A histidine in a surface loop of bacterial thymidine kinase, just ahead of a short hydrophobic strand, marked the site for this series of nanobody variants. All structures and changes in binding described here were computed, and none was measured.

Target sequence: MAKLYFRHGTVGSAKTLNLLAVAHNYERQGKKIVVIKPGFDDRYGEKDVASRAGLTREAHMVIGDGGRIEIEDFEGVHCVLVDEVQFFHPQHIDQLRDVVDQKRVPVICYGLRSDFRTRLFPGSRRLLELADSIEEVKTTCHQCNSKAIFNLKSIGGVAYLDGPSQQVGGDESFQPVCSVHFTEQLSLESYEELGGRSGTSDSQREQDMELA

Starting nanobody: EVQLVESGGGLVQPGGSLRLSCAASGRIFDLFNMAWYRQAPGKGRELVAGITTSGSTKYADSVKGRFTISRDNAKNTLYLQMNSLRPEDTAVYYCAALPRAIDNNNPPFSVGPAYWGQGTLVTVSS

In silico complex, binder last:
């Protein structure tokens, strides 16, 4: 009946468009939906920089770091849509589970699975533990036709594993990549931080990256 | 779909009054805090007055005691009653719908608007 969904994808996947399409379909049928996002996502800086104006226009609730998602706010609601879910704390995900279980309202969560260091975001980890349905919104690697599974952080065309996720810059600061191309674009220092996950000719590829 | 349409702007003498209205299409008042912003020439938009879904209000210091925000949920309409108008109140006034900020540390209206109206000009001059 009512389920908790996690629909994840890399940057550049159509997660937000999928969310908006679901919202549109409910509203065309005269049904009430609520769109929620975290209030501590600072990727939405100035309107003209990394603007997600369409998504901002669709958000009905913004949950701050110390906020609580209360089941009473969803009386008469037919569906809850959650964007940027990766930035929520695990307790917020527990509260969304309560909305599904106690109000019998479907909750569809959209977001990234792993950060640019290939580690799970806290909200995403909790959703992998609790969701009834886990779904990937697929896109291709920026450099080949294979499926992208990681987000490569780059500044001025140079890949990094360091620094915060809160850097100003649109989707162009992060690129969707497959595992092979993620590993090949890392600096030598960054490759060691990942424990040498790829077994290919690392010294030759690292030398090539250093010369470029 | 959500649309906001302002009306009631115009030319008024100093000391006069105007009442602005904002008609919302769709089910916007159940889900949003509502506010009036204004933009004077050469300046950024500033919050003039806001009203939460529960009816709590906030006013800019420059308009306290002169302006009153209200909402009529049955008509999905937001109002701004402007009394004792001054030349410095001359601006384009915008109706805005803002997400509810659910946070124990952030004040209402700290989250920027999700929807804007097209604006209505208010001119206060002799």
């Amino acid at each position: 009946m009512a389920k908790l969904y996690f629909r994840h994808g890399t940057v550049g996947s159509a997660k937000t468009l999928n969310l908006l399409a679901v919202a549109h379909n409910y509203e065309r049928q005269g049904k009430k939906i609520v769109v929620i996002k975290p209030g501590f996502d600072d990727r939405y800086g100035e309107k003209d920089v990394a603007s997600r104006a369409g998504l901002t226009r669709e958000a009905h609730m913004v949950i701050g770091d110390g906020g609580r998602i209360e089941i009473e706010d969803f009386e008469g609601v037919h569906c809850v849509l959650v964007d940027e879910v990766q930035f929520f704390h695990p307790q917020h995900i527990d509260q969304l589970r309560d909305v599904v279980d106690q109000k019998r309202v479907p909750v569809i969560c959209y977001g990234l699975r792993s950060d640019f260091r290939t580690r799970l975001f806290p909200g995403s980890r909790r959703l992998l533990e609790l969701a009834d349905s886990i779904e990937e919104v697929k896109t291709t690697c920026h450099q080949c036709n294979s499926k992208a599974i990681f987000n490569l952080k780059s500044i001025g065309g140079v890949a990094y594993l360091d620094g915060p996720s809160q850097q100003v810059g649109g989707d162009e600061s992060f690129q969707p990549v497959c595992s092979v191309h993620f590993t090949e674009q890392l600096s030598l220092e960054s490759y060691e931080e990942l424990g040498g996950r790829s077994g290919t000719s690392d010294s030759q590829r690292e030398q090539d990256m250093e010369l470029a | 779909e959500v649309q906001l349409v302002e009306s009631g702007g115009g030319l008024v003498q100093p000391g006069g009054s105007l009442r602005l209205s904002c008609a919302a299409s769709g089910r916007i008042f159940d889900l949003f805090n509502m506010a009036w912003y204004r933009q004077a020439p050469g300046k950024g938009r500033e919050l003039v007055a806001g009203i939460t879904t529960s009816g709590s209000t906030k006013y800019a210091d420059s308009v306290k005691g002169r302006f009153t925000i209200s909402r009529d949920n049955a008509k999905n309409t937001l109002y701004l009653q402007m009394n004792s108008l001054r030349p410095e109140d001359t601006a384009v006034y915008y109706c805005a719908a803002l997400p509810r900020a659910i946070d124990n540390n952030n004040p209402p209206f700290s989250v920027g608007p999700a929807y804007w109206g097209q604006g209505t000009l208010v001119t206060v001059s002799s």

At the start, the binder's CDR3 loop lay along that strand, with Arg100 and Ile102 hydrogen-bonded, backbone to backbone, to target His60, Val62 and Gly64. CDR1 rested against the histidine. Each step swapped binder residues in the incumbent, the best design up to that point, and was judged against it.

The first swap, Asn104Thr, replaced a CDR3 residue lying against target Gly66. By the model, the variant was less likely to bind, and it was dropped. No reliable pose emerged, but the branched threonine may have suited the loop's shape less well.

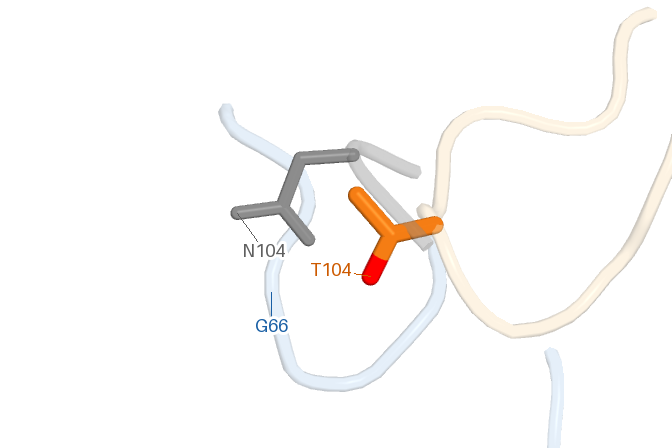
Asn104Thr beside target Gly66, with the old side chain gray, the new one orange and the target blue. Only one of the repeated predictions is pictured each time, with dashes for its possible hydrogen bonds; only those that persist from model to model count as bonds in the text.

Arg100Met + Asp103Glu + Ala114Tyr altered CDR3 where Arg100 formed a salt bridge with target Asp73, Asp103 met target Gly64, and Ala114 met target Arg57. Predicted binding became far less likely, and the complex could not be placed with confidence. Methionine cannot form a salt bridge, a plausible cost, though the swaps were not separated.

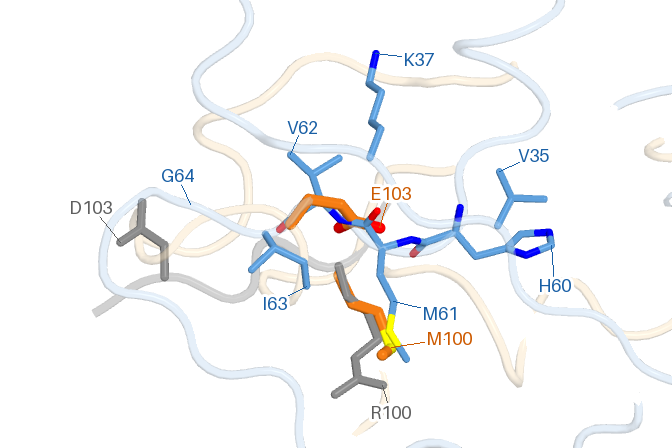
Asp103Glu and Arg100Met, overlaid on the incumbent's pose, along target His60 to Gly64.

In Asp30Ser + Thr53Ser + Asn104Asp, CDR1's Asp30 had grazed target Lys32, CDR2's Thr53 had no lasting partner, and Asn104 had adjoined target Gly66. The model rated this variant far less likely to bind. Its contacts were uncertain, but it may have suffered from losing negative charge near a lysine and gaining it near an acidic target loop.

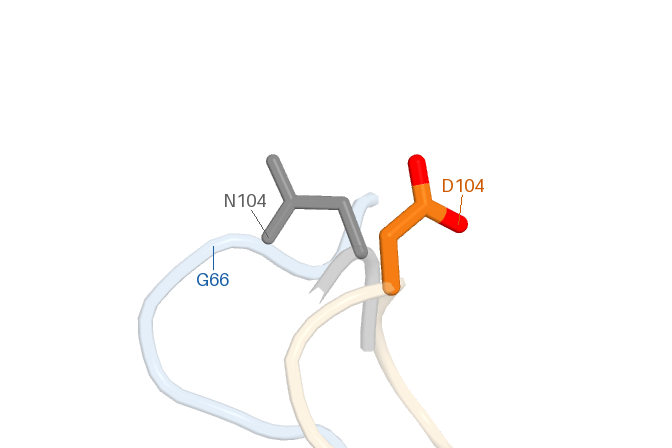
Asn104Asp, overlaid on the incumbent's pose, beside target Gly66.

Pro99Val + Ile102His + Pro113Glu fell within CDR3. Pro99 had rested on target Ala59 and Val62, Ile102 on target Met61 and Ile63, and Pro113 had brushed target Thr56. Binding was computed to be far less likely, with no dependable pose. Removing the prolines possibly loosened the loop, while the polar histidine may have matched isoleucine's hydrophobic partners poorly.

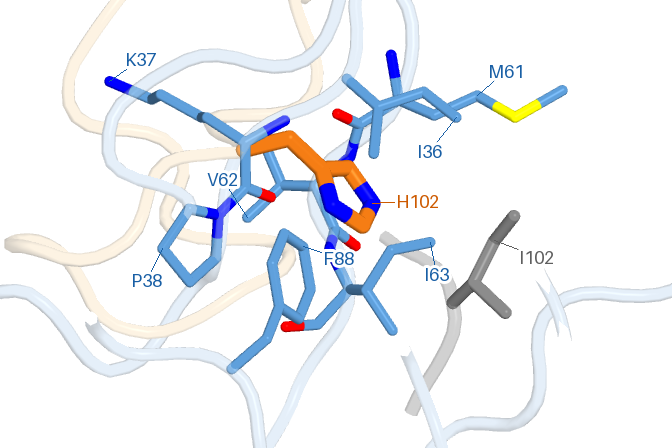
Ile102His, overlaid on the incumbent's pose, near target Met61, Val62 and Ile63.

Gly112Arg changed a CDR3 glycine with no consistent target contact. The variant was more likely to bind, by the model, and became the incumbent. The arginine found no regular partner either, but binder Ala114 and Tyr115 now leaned on target Glu58. The benefit may have been indirect, through a less flexible loop or attraction to this acidic neighbourhood.

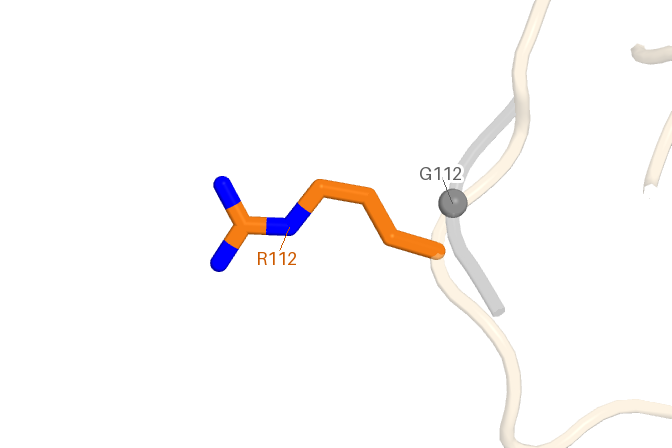
Gly112Arg, with no target residue near enough to be drawn.

Next came Leu31Asn + Phe32Ile + Ala101Glu. Both CDR1 residues had pressed against target His60, while Ala101 in CDR3 had skimmed target Val62. The predicted chance of binding fell steeply, and the arrangement was unresolved. Loss of hydrophobic and aromatic cover for the histidine was one possible cause, and the added acid another.

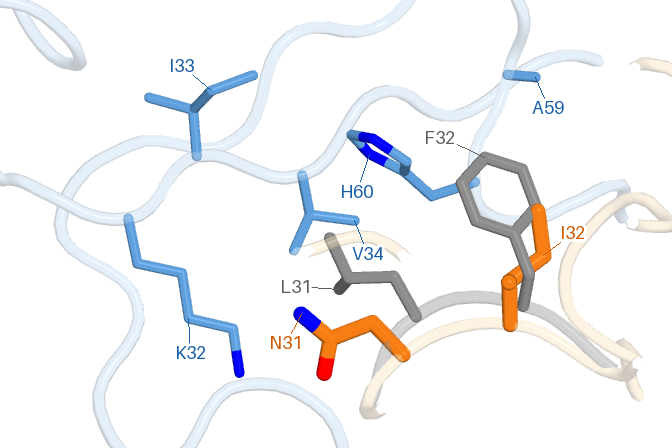
Leu31Asn and Phe32Ile, overlaid on the incumbent's pose, near target Lys32, Val34 and His60.

Ala114Thr enlarged a CDR3 residue seated against target Glu58. The model judged it less likely to bind. Threonine made only glancing contact with target Glu58 and Ala59, suggesting that the smaller alanine allowed a closer approach.

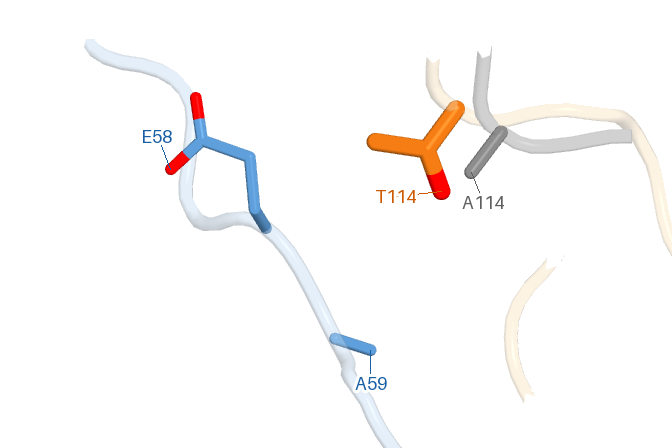
Ala114Thr beside target Glu58 and Ala59.

Asp103Leu replaced the CDR3 acid adjoining target Gly64. This swap alone made predicted binding far less likely. No trustworthy pose was available to explain why, although a short polar side chain may suit this glycine-rich target loop better than a bulky hydrophobic one.

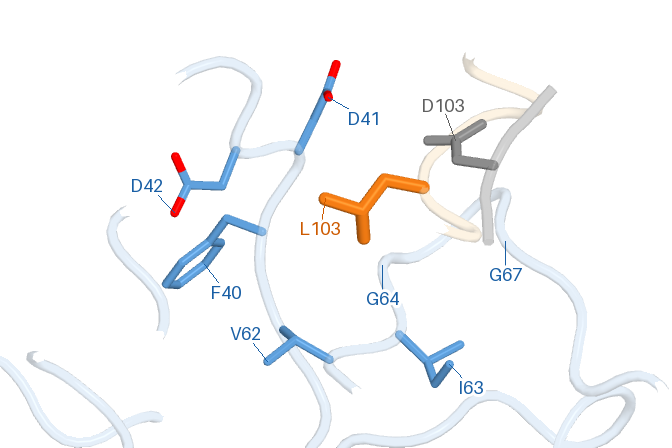
Asp103Leu near target Asp41, Ile63, Gly64 and Gly67.

Asp30Leu acted on CDR1, where the incumbent's aspartate now formed a salt bridge with target Lys32. The result was far less likely to bind, by the model, and had no settled geometry. Leucine cannot pair with a positive charge, so the missing bridge was the probable reason.

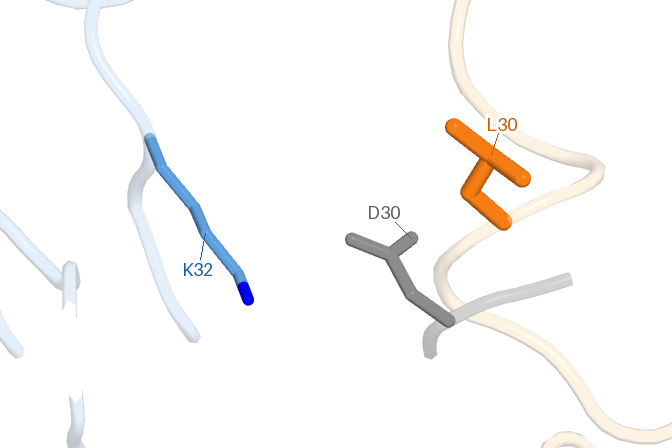
Asp30Leu beside target Lys32.

In Ile102Glu + Asp103Ile + Tyr115Thr, the original CDR3 residues had contacted the target at Met61 and Ile63, at Gly64, and at Glu58, respectively. Modelled binding was far less likely, and no new contacts could be assigned. A charge against hydrophobic residues was probably costly, and the swap at 103 resembled Asp103Leu, but their shares remained unknown.

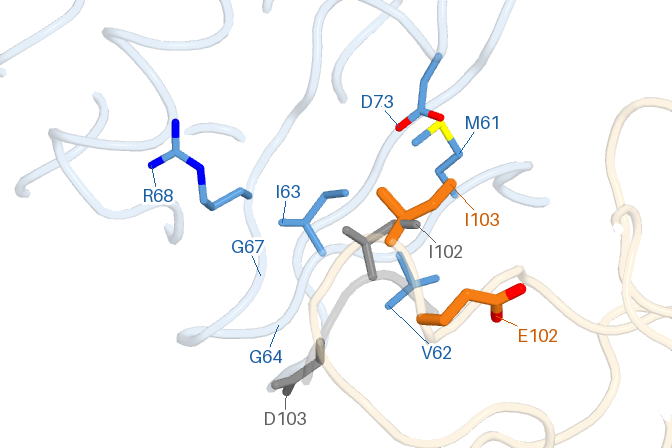
Ile102Glu and Asp103Ile, overlaid on the incumbent's pose, near target Met61, Ile63 and Gly64.

Ala101Ile + Asn106Arg + Val111Ile also lay in CDR3. Ala101 had lightly touched target Val62, and the other two lacked persistent contacts in the incumbent. The model found this variant more likely to bind, and all three swaps were carried forward. Ile111 now nestled against target Val62, a contact that binder Pro99 lost. Ile101 still only grazed that valine, and Arg106 had no fixed partner. The longer reach of Ile111 may have helped, but it was not tested alone.

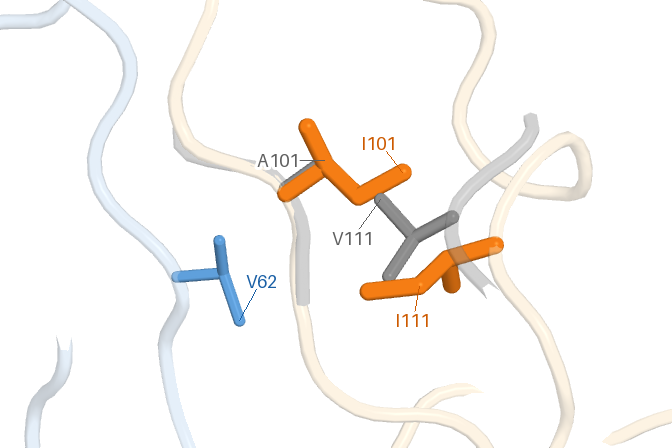
Val111Ile and Ala101Ile around target Val62.

Phe32Leu + Pro99Thr + Ile101Trp changed residues resting on target His60, resting on target Ala59 and brushing target Val62, in that order. By the model, binding was far less likely. The pose was indeterminate, leaving the lost aromatic ring, a freer backbone and crowding by tryptophan as candidate causes.

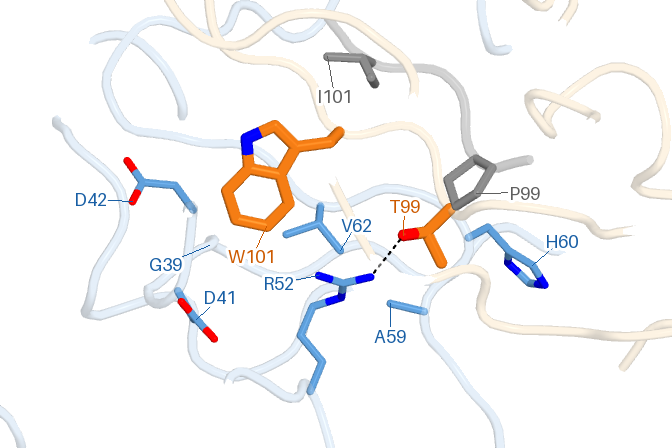
Ile101Trp and Pro99Thr near target Asp41, Ala59, His60 and Val62.

Tyr115Lys exchanged the ring at the end of CDR3 that lay against target Glu58. The variant was predicted to be less likely to bind. Lysine nevertheless formed a salt bridge with that glutamate, and binder Pro99 regained target Val62. An ion pair competing with water may have been worth less than the tyrosine's broad packing.

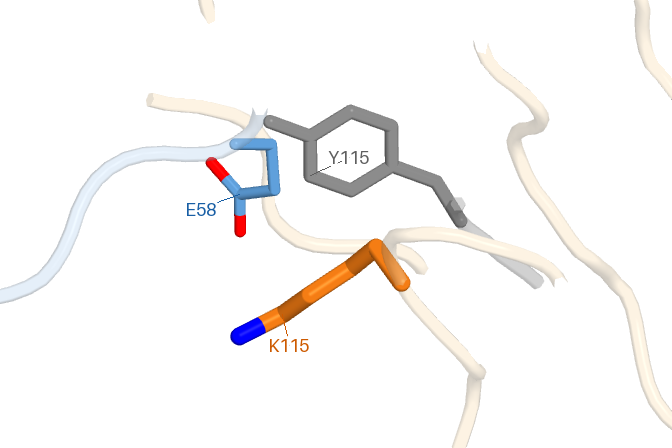
Tyr115Lys beside target Glu58.

In Leu31Glu + Arg100Lys + Arg112Gly, Leu31 had fitted against target Lys32, Val34 and His60, Arg100 had bridged to target Asp73, and Arg112 had just reached target Glu58. The computed likelihood of binding dropped sharply, with no reliable structure. Although lysine preserved the charge at 100, the step put an acid into a hydrophobic contact and reversed Gly112Arg, either of which could have mattered.

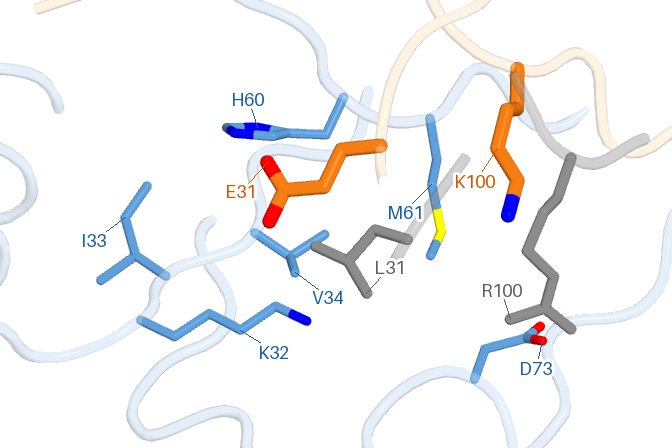
Arg100Lys and Leu31Glu near target Lys32, Val34, His60 and Asp73.

Ile28Thr + Lys58Tyr + Asn104Lys spanned CDR1, CDR2 and CDR3. Ile28 had skimmed target His60, binder Lys58 had no regular partner, and Asn104 by now only brushed target Gly66. This variant was more likely to bind, by the model, and became the incumbent. Thr28 settled against the histidine and Lys104 against the glycine, binder Pro99 recovered target Val62, and Tyr58 made no lasting contact. Lysine may have suited the acidic target loop better than threonine or aspartate had, though no swap could be credited individually.

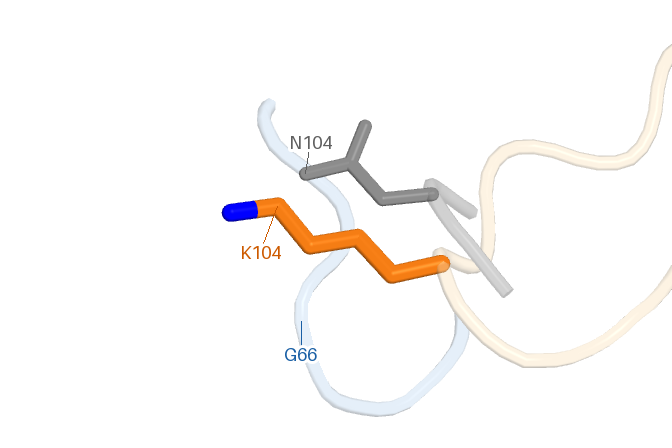
Asn104Lys beside target Gly66.

The best design overall carried Ile28Thr + Lys58Tyr + Ala101Ile + Asn104Lys + Asn106Arg + Val111Ile + Gly112Arg. By the model it was far more likely to bind than the start, and its interface was predicted with confidence.

Final nanobody: EVQLVESGGGLVQPGGSLRLSCAASGRTFDLFNMAWYRQAPGKGRELVAGITTSGSTYYADSVKGRFTISRDNAKNTLYLQMNSLRPEDTAVYYCAALPRIIDKNRPPFSIRPAYWGQGTLVTVSS

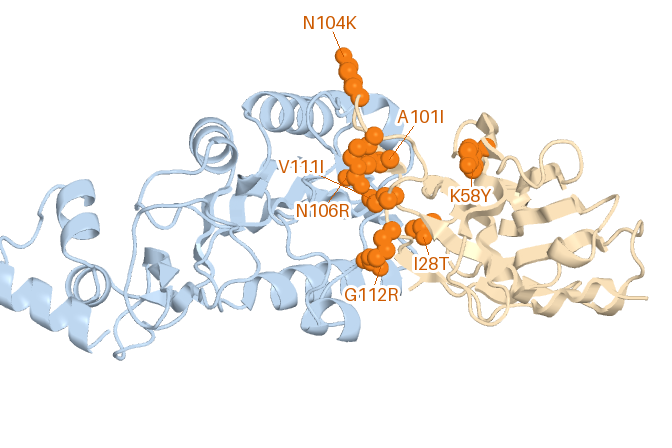
The whole final complex, with the target pale blue, the binder pale orange and side chains differing from the start as orange spheres.

The predictions favored a CDR3 paired by its backbone with target His60 to Gly64, presenting Arg100 to target Asp73 and hydrophobic Pro99, Ile102 and Ile111 to target Val62 and Ile63. In CDR1 they favored Thr28, Leu31 and aromatic Phe32 around the histidine. These preferences, like that for lysine at 104, rested on combined swaps. Single swaps gave firmer support to an acid at binder position 30 facing target Lys32, aspartate at 103, arginine over glycine at 112, and a small residue at 114 beside tyrosine at 115, both against target Glu58. The predictions argued against leucine at 30 or 103, threonine at 104 or 114, and trading the ring at 115 for a salt bridge, and less directly against polar residues at 31 or 102.